# Recognizing a helical face of an Acb2/Tad1 hairpin protein

A partly nonpolar surface studded with polar groups poses a double problem: a binder must cover the greasy side chains while compensating the charges and hydroxyls it takes away from water. The target here, an Acb2/Tad1 hairpin domain-containing protein from Gammaproteobacteria, presents such a surface to a 93-residue minibinder. All structures and outcomes below are computed predictions, with no binding measured.

Target sequence, possibly one domain of the protein: MKGVDVIGTFNNESKAPIDEIKKRAAELIDLIQVTGLNGRHNAIATTHIETATMFAVKSIFTPDGK

Starting binder: SLKAFLKGEIRIYKAIVNEMLDDVNNPKYAKHAKEFGAGEFKKDLEELKKDQQAFLDDDEESEDDEKIFLSLAARLSGLLRQAIDFNDLIANN

Co-folded model of the target and the binder:
């Protein structure tokens, strides 16, 4: 990642956390796919990480309330 | 049994598909759904849900059960990636 990336958009507080969440989720999935020896376990783990990511992003724009 | 375990996972996955359908059909995000081009996404979710249910309704143990499960999981994974993008769109207006 080059120095011209995110710094120029410094004023968007929710964009940076979402990008970071997505990046870390992708890195974890990649690690699982590289190290895991069981295809079914890898697929289940990947699906749950993707599900967690979907809800984590949703949580940023749906604060607690009725 | 293996199939009983796989059905347990598919029930969870079906609930997640229902969550994605609720989100993309939510009138609050109708403008985002239109911008996203959600028609094909909705169609794919409904088709996956139908195939998930067919797996749940089939009580016969088969050597193909794991292959079918993995196919359903892969389709869900692709749609989850789209759901993440949709939520990203909502968050950024």
């Amino acid at each position: 990642m080059k120095g011209v990336d995110v710094i120029g958009t410094f004023n968007n507080e929710s964009k940076a956390p979402i990008d970071e969440i997505k990046k870390r989720a992708a890195e974890l999935i990649d690690l699982i796919q590289v190290t895991g020896l069981n295809g079914r376990h890898n697929a289940i783990a990947t699906t749950h990480i993707e599900t967690a990511t979907m809800f984590a992003v949703k949580s940023i724009f749906t604060p607690d309330g009725k | 049994s293996l199939k009983a375990f796989l059905k347990g996972e598919i029930r969870i996955y079906k609930a997640i598909v229902n969550e994605m359908l609720d989100d993309v059909n939510n009138p609050k995000y109708a403008k985002h759904a239109k911008e996203f081009g959600a028609g094909e996404f909705k169609k794919d979710l409904e088709e996956l849900k139908k195939d998930q249910q067919a797996f749940l309704d089939d009580d016969e143990e088969s050597e193909d059960d794991e292959k079918i499960f993995l196919s359903l999981a892969a389709r869900l994974s692709g749609l989850l990636r789209q759901a993440i993008d949709f939520n990203d769109l909502i968050a950024n207006n």

The binder lays helices 1 and 4 along a target helix that carries Arg40 and Ile44 at one end of the site, Thr47, Glu50 and Met54 in the middle, and Lys58 and Phe61 at the other end. Every edit is made in the binder, and each mutant is built from and compared with the template, the best design so far.

## Asn87→Leu

Asn87→Leu, in helix 4, ranks about level with the template. The asparagine hydrogen-bonds to the backbone of target Met54 and rests against target Val57 and Phe61, whereas leucine lies against the target's Met54, Lys58 and Phe61. Nearby contacts lapse, including the salt bridge from binder Asp85 to target Lys22. New nonpolar contact may offset these losses. The template keeps Asn87.

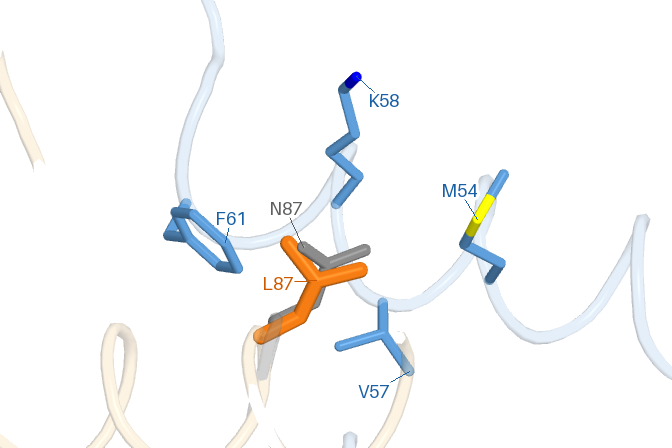
Asn87→Leu, with the old side chain gray, the new one orange, and target Met54, Val57, Lys58 and Phe61 blue. Throughout, dashed lines are the polar contacts of just the one model drawn; some don't hold up in repeat predictions, and the text doesn't count them.

## Glu63→Asp

Glu63→Asp leaves the ranking essentially unchanged. Neither acid makes lasting contact with the target from this loop, so the shortening probably goes unfelt at the interface. The edit is not retained.

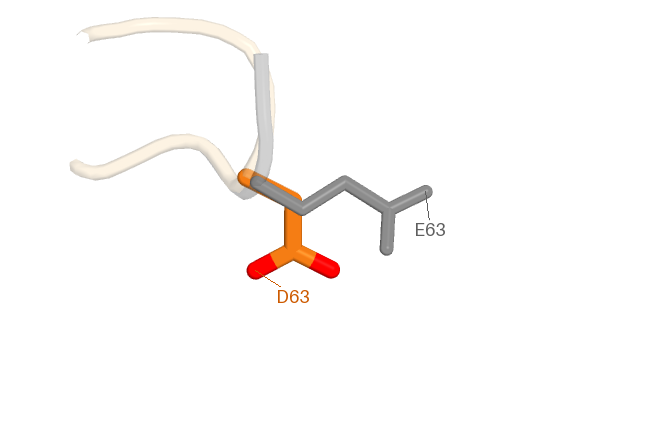
Glu63→Asp, with no target residue near enough to draw.

## Glu66→Thr

With Glu66→Thr, in helix 4, the mutant is less likely to bind, by the model. Glutamate lies against target Arg40 and forms a salt bridge with it. Threonine, short and neutral, only grazes the arginine, and binder Leu2 loses touch with it too. The missing charge pair is the likely cost.

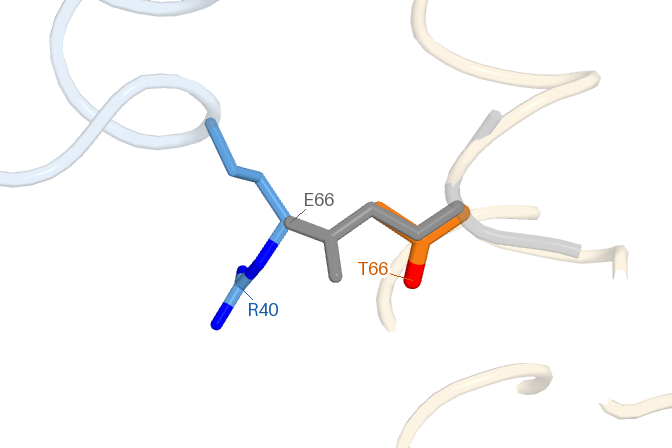
Glu66→Thr beside target Arg40.

## Glu9→Asp

Glu9→Asp, in helix 1, ranks far lower. Glutamate leans on target Ile44 and hydrogen-bonds to target His48, while aspartate scarcely reaches the isoleucine and makes no such bond. Binder Leu2 and Phe5 also come away from target Arg40 and Ile44, respectively. Since the charge is conserved, reach appears to be what matters.

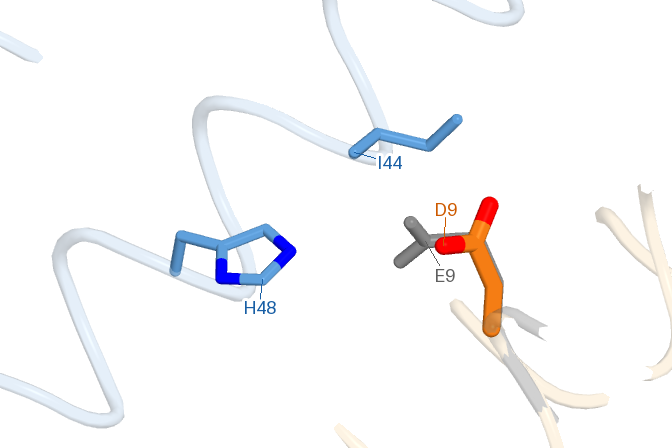
Glu9→Asp with target Ile44 and His48.

## Leu6→Arg

The Leu6→Arg mutant ranks lower than the template. This helix 1 leucine only brushes target Arg40, and its replacement sets a positive charge beside that residue. Binder Phe69 gains contact with the target arginine, but binder Glu66 loses its salt bridge, and binder Leu2 and Phe5 lose their packing. Repulsion plausibly unsettles this end of the interface.

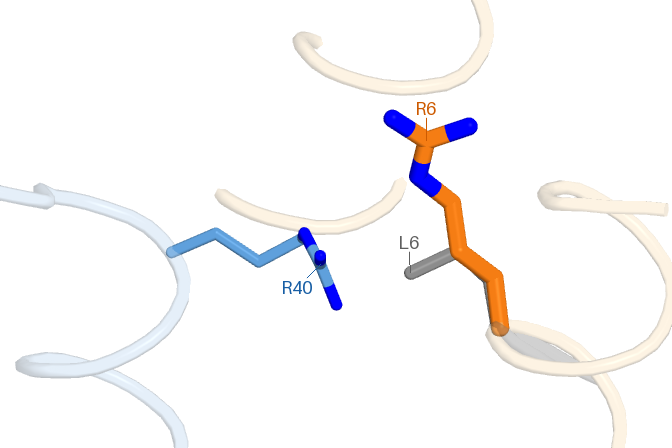
Leu6→Arg beside target Arg40.

## Arg81→Pro

By the model, Arg81→Pro makes binding far less likely. The arginine lies against target Glu50 and pairs with its charge, whereas the mutant cannot be placed reliably on the target. Proline removes the charge and lacks the backbone NH that a helix relies on, so it may also distort helix 4.

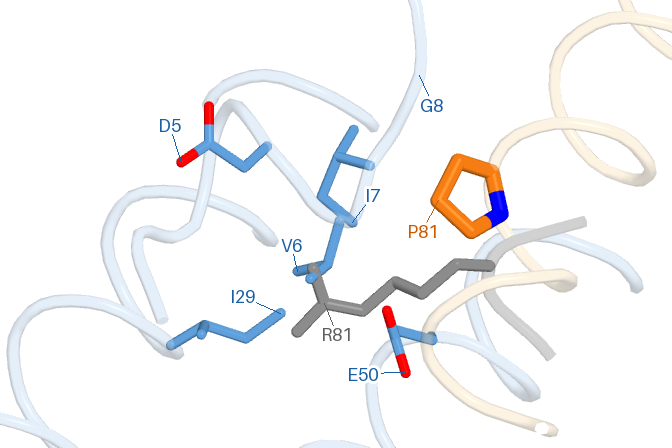
Arg81→Pro with target Asp5, Val6, Ile7, Gly8, Ile29 and Glu50.

## Asp88→Asn

Asp88→Asn, late in helix 4, ranks far lower. Aspartate touches target Ile18 and forms a salt bridge with target Lys22, although it also sits near the like charge of target Asp19. With asparagine, the model settles on no dependable arrangement. The side chains are similar in size, which suggests that attraction to the lysine outweighs the neighbouring repulsion.

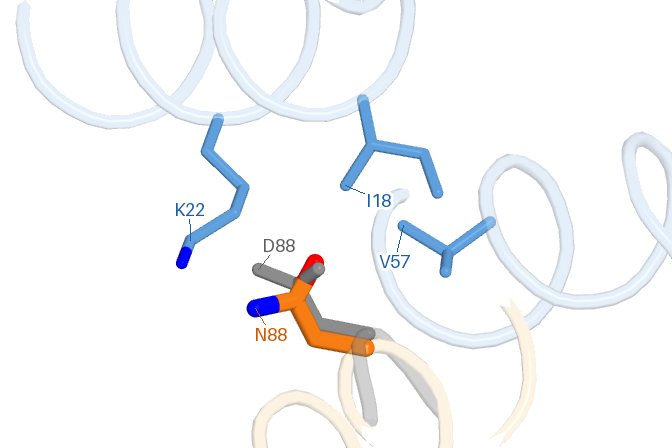
Asp88→Asn with target Ile18, Lys22 and Val57.

## Ile16→Thr/Ala73→Val/Leu76→His

The combination Ile16→Thr/Ala73→Val/Leu76→His ranks higher and becomes the template. In helix 1, Thr16 gives up the isoleucine's packing on target Thr51, only skimming it and target Met54. In helix 4, Val73 fits against target Ala43 and Thr47, where alanine hardly reached the threonine, and His76 retains the leucine's contact with Thr47.

Elsewhere, binder Ser77 gains a hydrogen bond to target Thr47, and binder Leu70 and Ile84 meet target Arg40 and Glu50, respectively, while binder Leu2 disengages. Helix 4 seems to seat more closely, but no single edit can be credited.

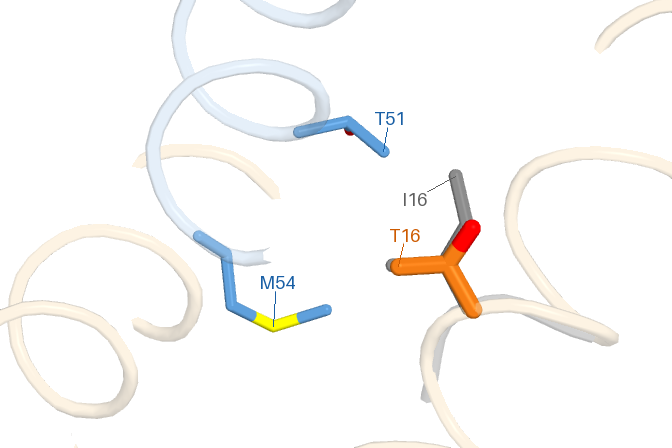
Ile16→Thr with target Thr51 and Met54.

## Met20→Phe/Glu66→Asp/Ala91→Gln

Met20→Phe/Glu66→Asp/Ala91→Gln is far less likely to bind, by the model. In the template, these positions meet the target's Met54, Arg40 and Phe61, respectively, spanning the site. The mutant's placement is too uncertain for new contacts to be read. A rigid ring at 20, a shorter acid at 66 or a larger polar group at 91 could each be responsible.

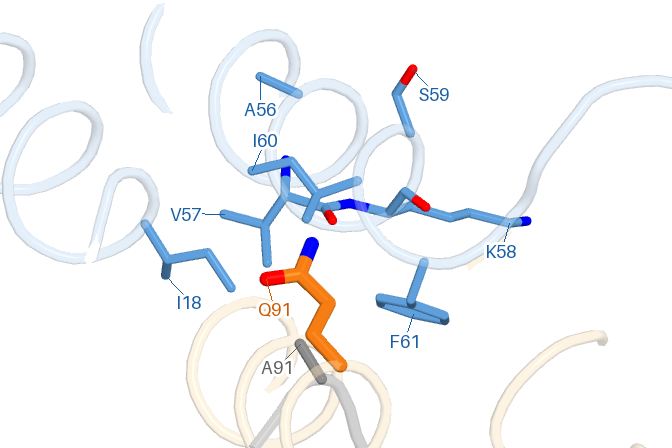
Ala91→Gln, with the mutant laid onto the template's pose, near target Ile18, Ala56, Val57, Lys58, Ser59, Ile60 and Phe61.

## Leu6→Pro

Leu6→Pro is more likely to bind, by the model, and is carried forward into the template. Proline, like leucine, makes only glancing contact with target Arg40. Binder Glu66 stops packing against that arginine but keeps its salt bridge. The contacts do not explain the gain. Proline is generally easier to accommodate near the start of a helix, as here, and it adds no positive charge.

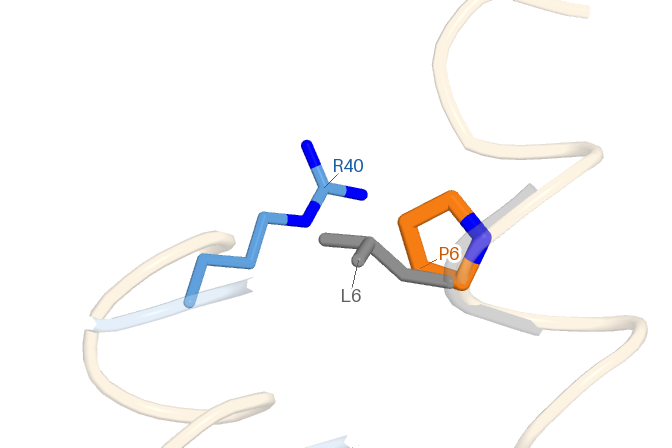
Leu6→Pro beside target Arg40.

## Ser77→Thr

Ser77→Thr, in the middle of helix 4, ranks far lower. Serine hydrogen-bonds to target Thr47 and Glu50, but threonine keeps only the bond to Thr47. The added methyl group may prevent the hydroxyl from taking an orientation that serves both partners.

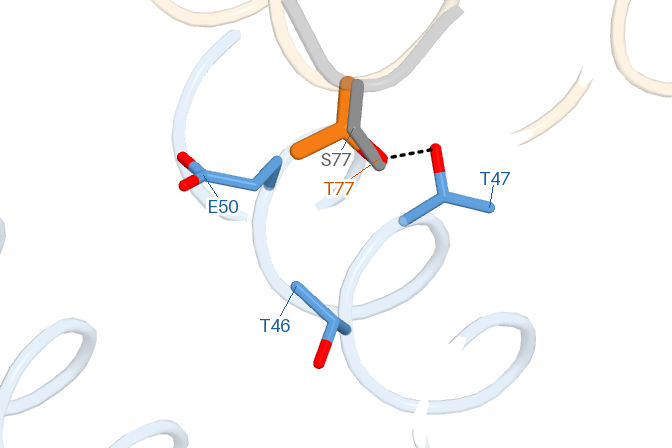
Ser77→Thr with target Thr46, Thr47 and Glu50.

## Glu9→Asp/Leu70→Ala/Leu80→Met

The model ranks Glu9→Asp/Leu70→Ala/Leu80→Met far below the template. Asp9 again fails to hydrogen-bond to target His48, and Ala70 no longer reaches target Arg40. Met80 covers target Glu50, Thr51 and Met54, as leucine does. Among other shifts, binder Glu66 loses its salt bridge. Glu9→Asp is damaging alone on the starting template, which makes it a likely contributor, but the other edits are not cleared.

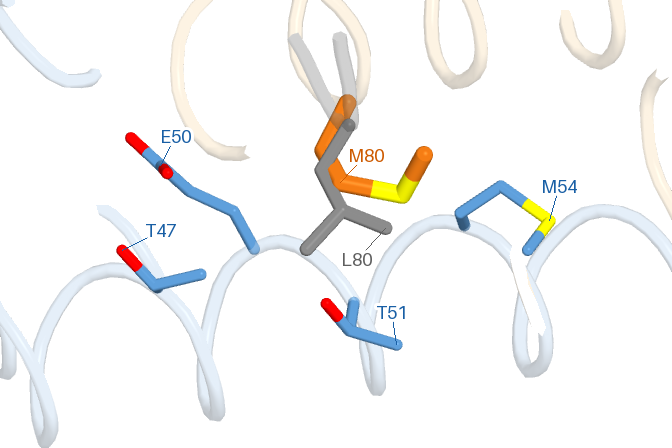
Leu80→Met with target Thr47, Glu50, Thr51 and Met54.

## Glu19→Arg/Val73→Trp/Ala91→Ile

With Glu19→Arg/Val73→Trp/Ala91→Ile, binding is predicted to be far less likely. Arg19 still rests on target Phe55 but forfeits the salt bridge to target Lys58. Trp73 stays against target Ala43 and hydrogen-bonds to target Thr47, while Ile91 touches target Lys15 as well as Phe61. Binder Tyr13, Met20 and Asp23 all lose packing, so charge reversal or added bulk may displace helix 1.

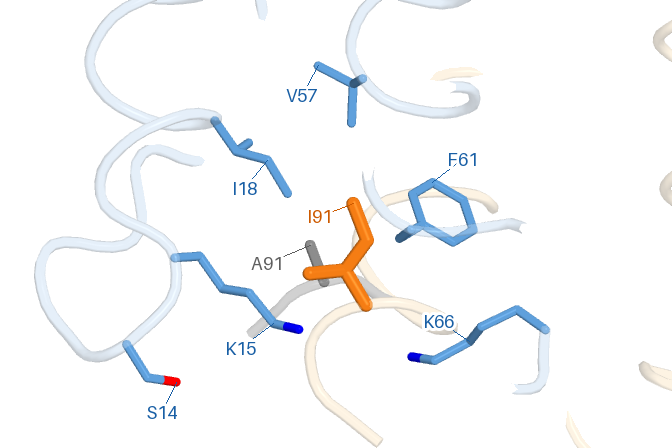
Ala91→Ile with target Ser14, Lys15, Ile18, Val57, Phe61 and Lys66.

## Thr16→Leu

Thr16→Leu ranks far lower. Leucine presses against target Thr51 and Phe55, where threonine has only marginal contact with the target. However, binder Val73 and His76 lose their packing and hydrogen bond, respectively, with target Thr47, and binder Asp23 no longer packs against target Lys58. The larger side chain may gain local contact at the expense of the surrounding fit.

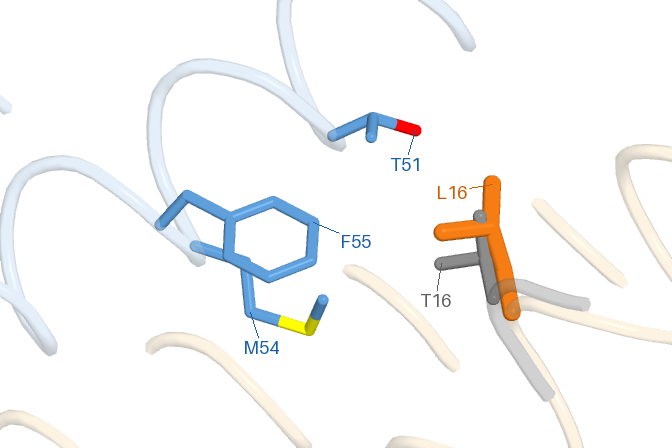
Thr16→Leu with target Thr51, Met54 and Phe55.

## Glu19→Asp/Ala83→Lys/Ile84→Gly

The Glu19→Asp/Ala83→Lys/Ile84→Gly mutant is much less likely to bind, by the model. Binder Asp19 preserves the contacts with target Phe55 and Lys58. Lys83 still touches target Met54 but brings a positive charge near that same lysine. Gly84 abandons the isoleucine's packing across target Lys22, Glu50, Thr53 and Met54, and binder Asp85 loses its salt bridge. Repulsion, lost packing and a more flexible helix are all plausible causes.

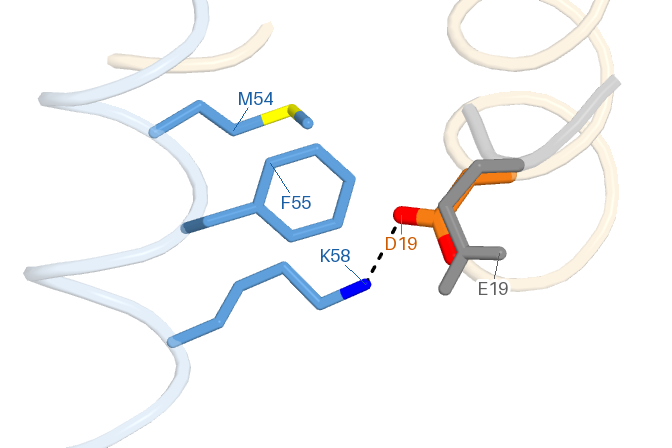
Glu19→Asp with target Met54, Phe55 and Lys58.

## Leu70→Phe

Leu70→Phe, in helix 4, ranks lower. Leucine rests on target Arg40, while the ring extends to target Ala43 and Ile44 as well, and binder Glu66 regains packing against the arginine. These added contacts do not account for the decline.

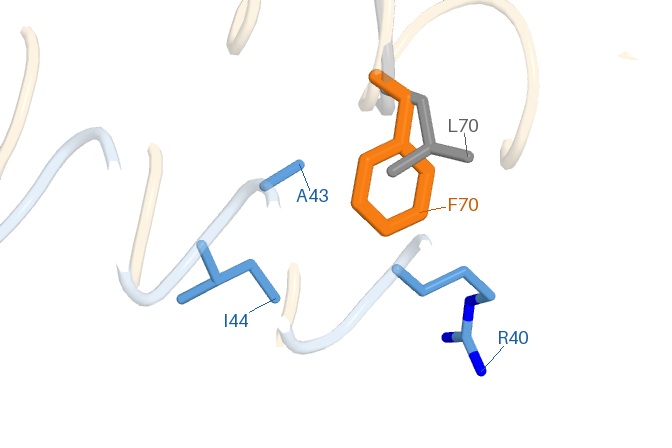
Leu70→Phe with target Arg40, Ala43 and Ile44.

## Phe5→His/Glu66→His/Arg81→Leu

Phe5→His/Glu66→His/Arg81→Leu falls far below the template. His5 trades packing on target Ile44 for a hydrogen bond to target Arg40, and His66 has no persistent partner. Leu81 touches target Glu50 but cannot pair with its charge. The salt bridge from binder Asp85 to target Lys22 also disappears. Widespread loss of charge pairing probably contributes, although the edits cannot be separated.

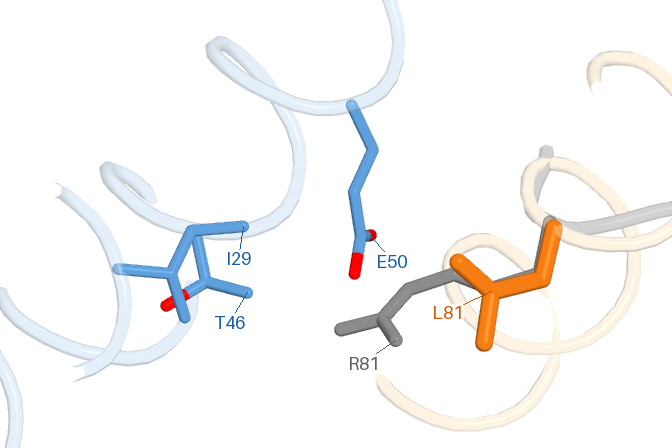
Arg81→Leu with target Ile29, Thr46 and Glu50.

## Tyr13→Leu

Tyr13→Leu, in helix 1, is far less likely to bind, by the model. Tyrosine lies against target Thr47, which leucine hardly reaches. Binder Leu80 picks up contact with that threonine, but binder Val73, His76 and Ser77 all lose theirs. The ring appears to support the way both helices gather around it.

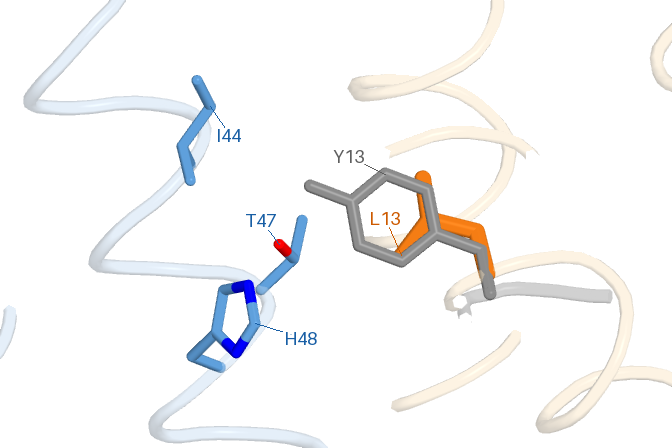
Tyr13→Leu with target Ile44, Thr47 and His48.

## The resulting design

The best design overall carries Leu6→Pro/Ile16→Thr/Ala73→Val/Leu76→His. It ranks far higher than the starting binder, and its interface is predicted with confidence.

Its sequence: SLKAFPKGEIRIYKATVNEMLDDVNNPKYAKHAKEFGAGEFKKDLEELKKDQQAFLDDDEESEDDEKIFLSLVARHSGLLRQAIDFNDLIANN

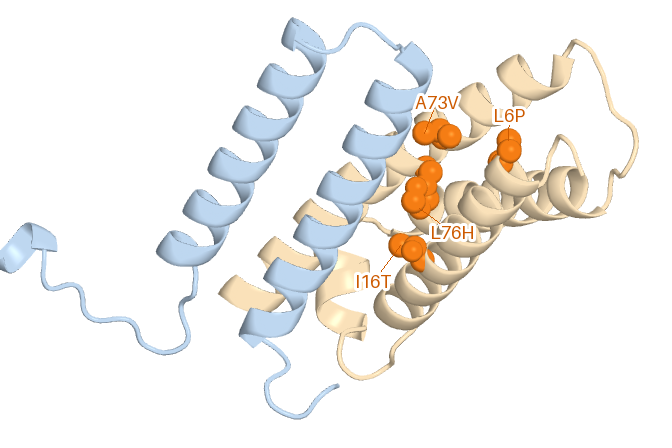
The whole final complex, with the target pale blue, the binder pale orange and the side chains that differ from the start as orange spheres.

## What this target wants from a binder

At the centre, the predictions favor a close fit around target Thr47 and Glu50. The binder supplies an aromatic ring at 13 and a small hydroxyl at 77, with threonine preferred to leucine at 16. Val73 and His76 belong to this arrangement, though their benefit is seen only together with Thr16. Nonpolar binder residues cover the greasy stretches: Phe5 and Phe69 on target Ile44, Met20, Leu80 and Ile84 on target Met54, and Tyr29, Ile90 and Ala91 on target Phe61. None of these is tested alone.

Among the polar partners, the predictions favor a full-length glutamate at binder position 9 for target His48, acids at 66 and 88 for target Arg40 and Lys22, and, less directly, arginine at 81 for target Glu50 and acids at 19 and 23 for target Lys58.

They disfavor positive charge beside target Arg40 and probably Lys58, and proline at 81 within helix 4, although proline at 6 helps. Extra bulk at 16 or 70 also ranks lower, even though the larger side chain touches more of the target.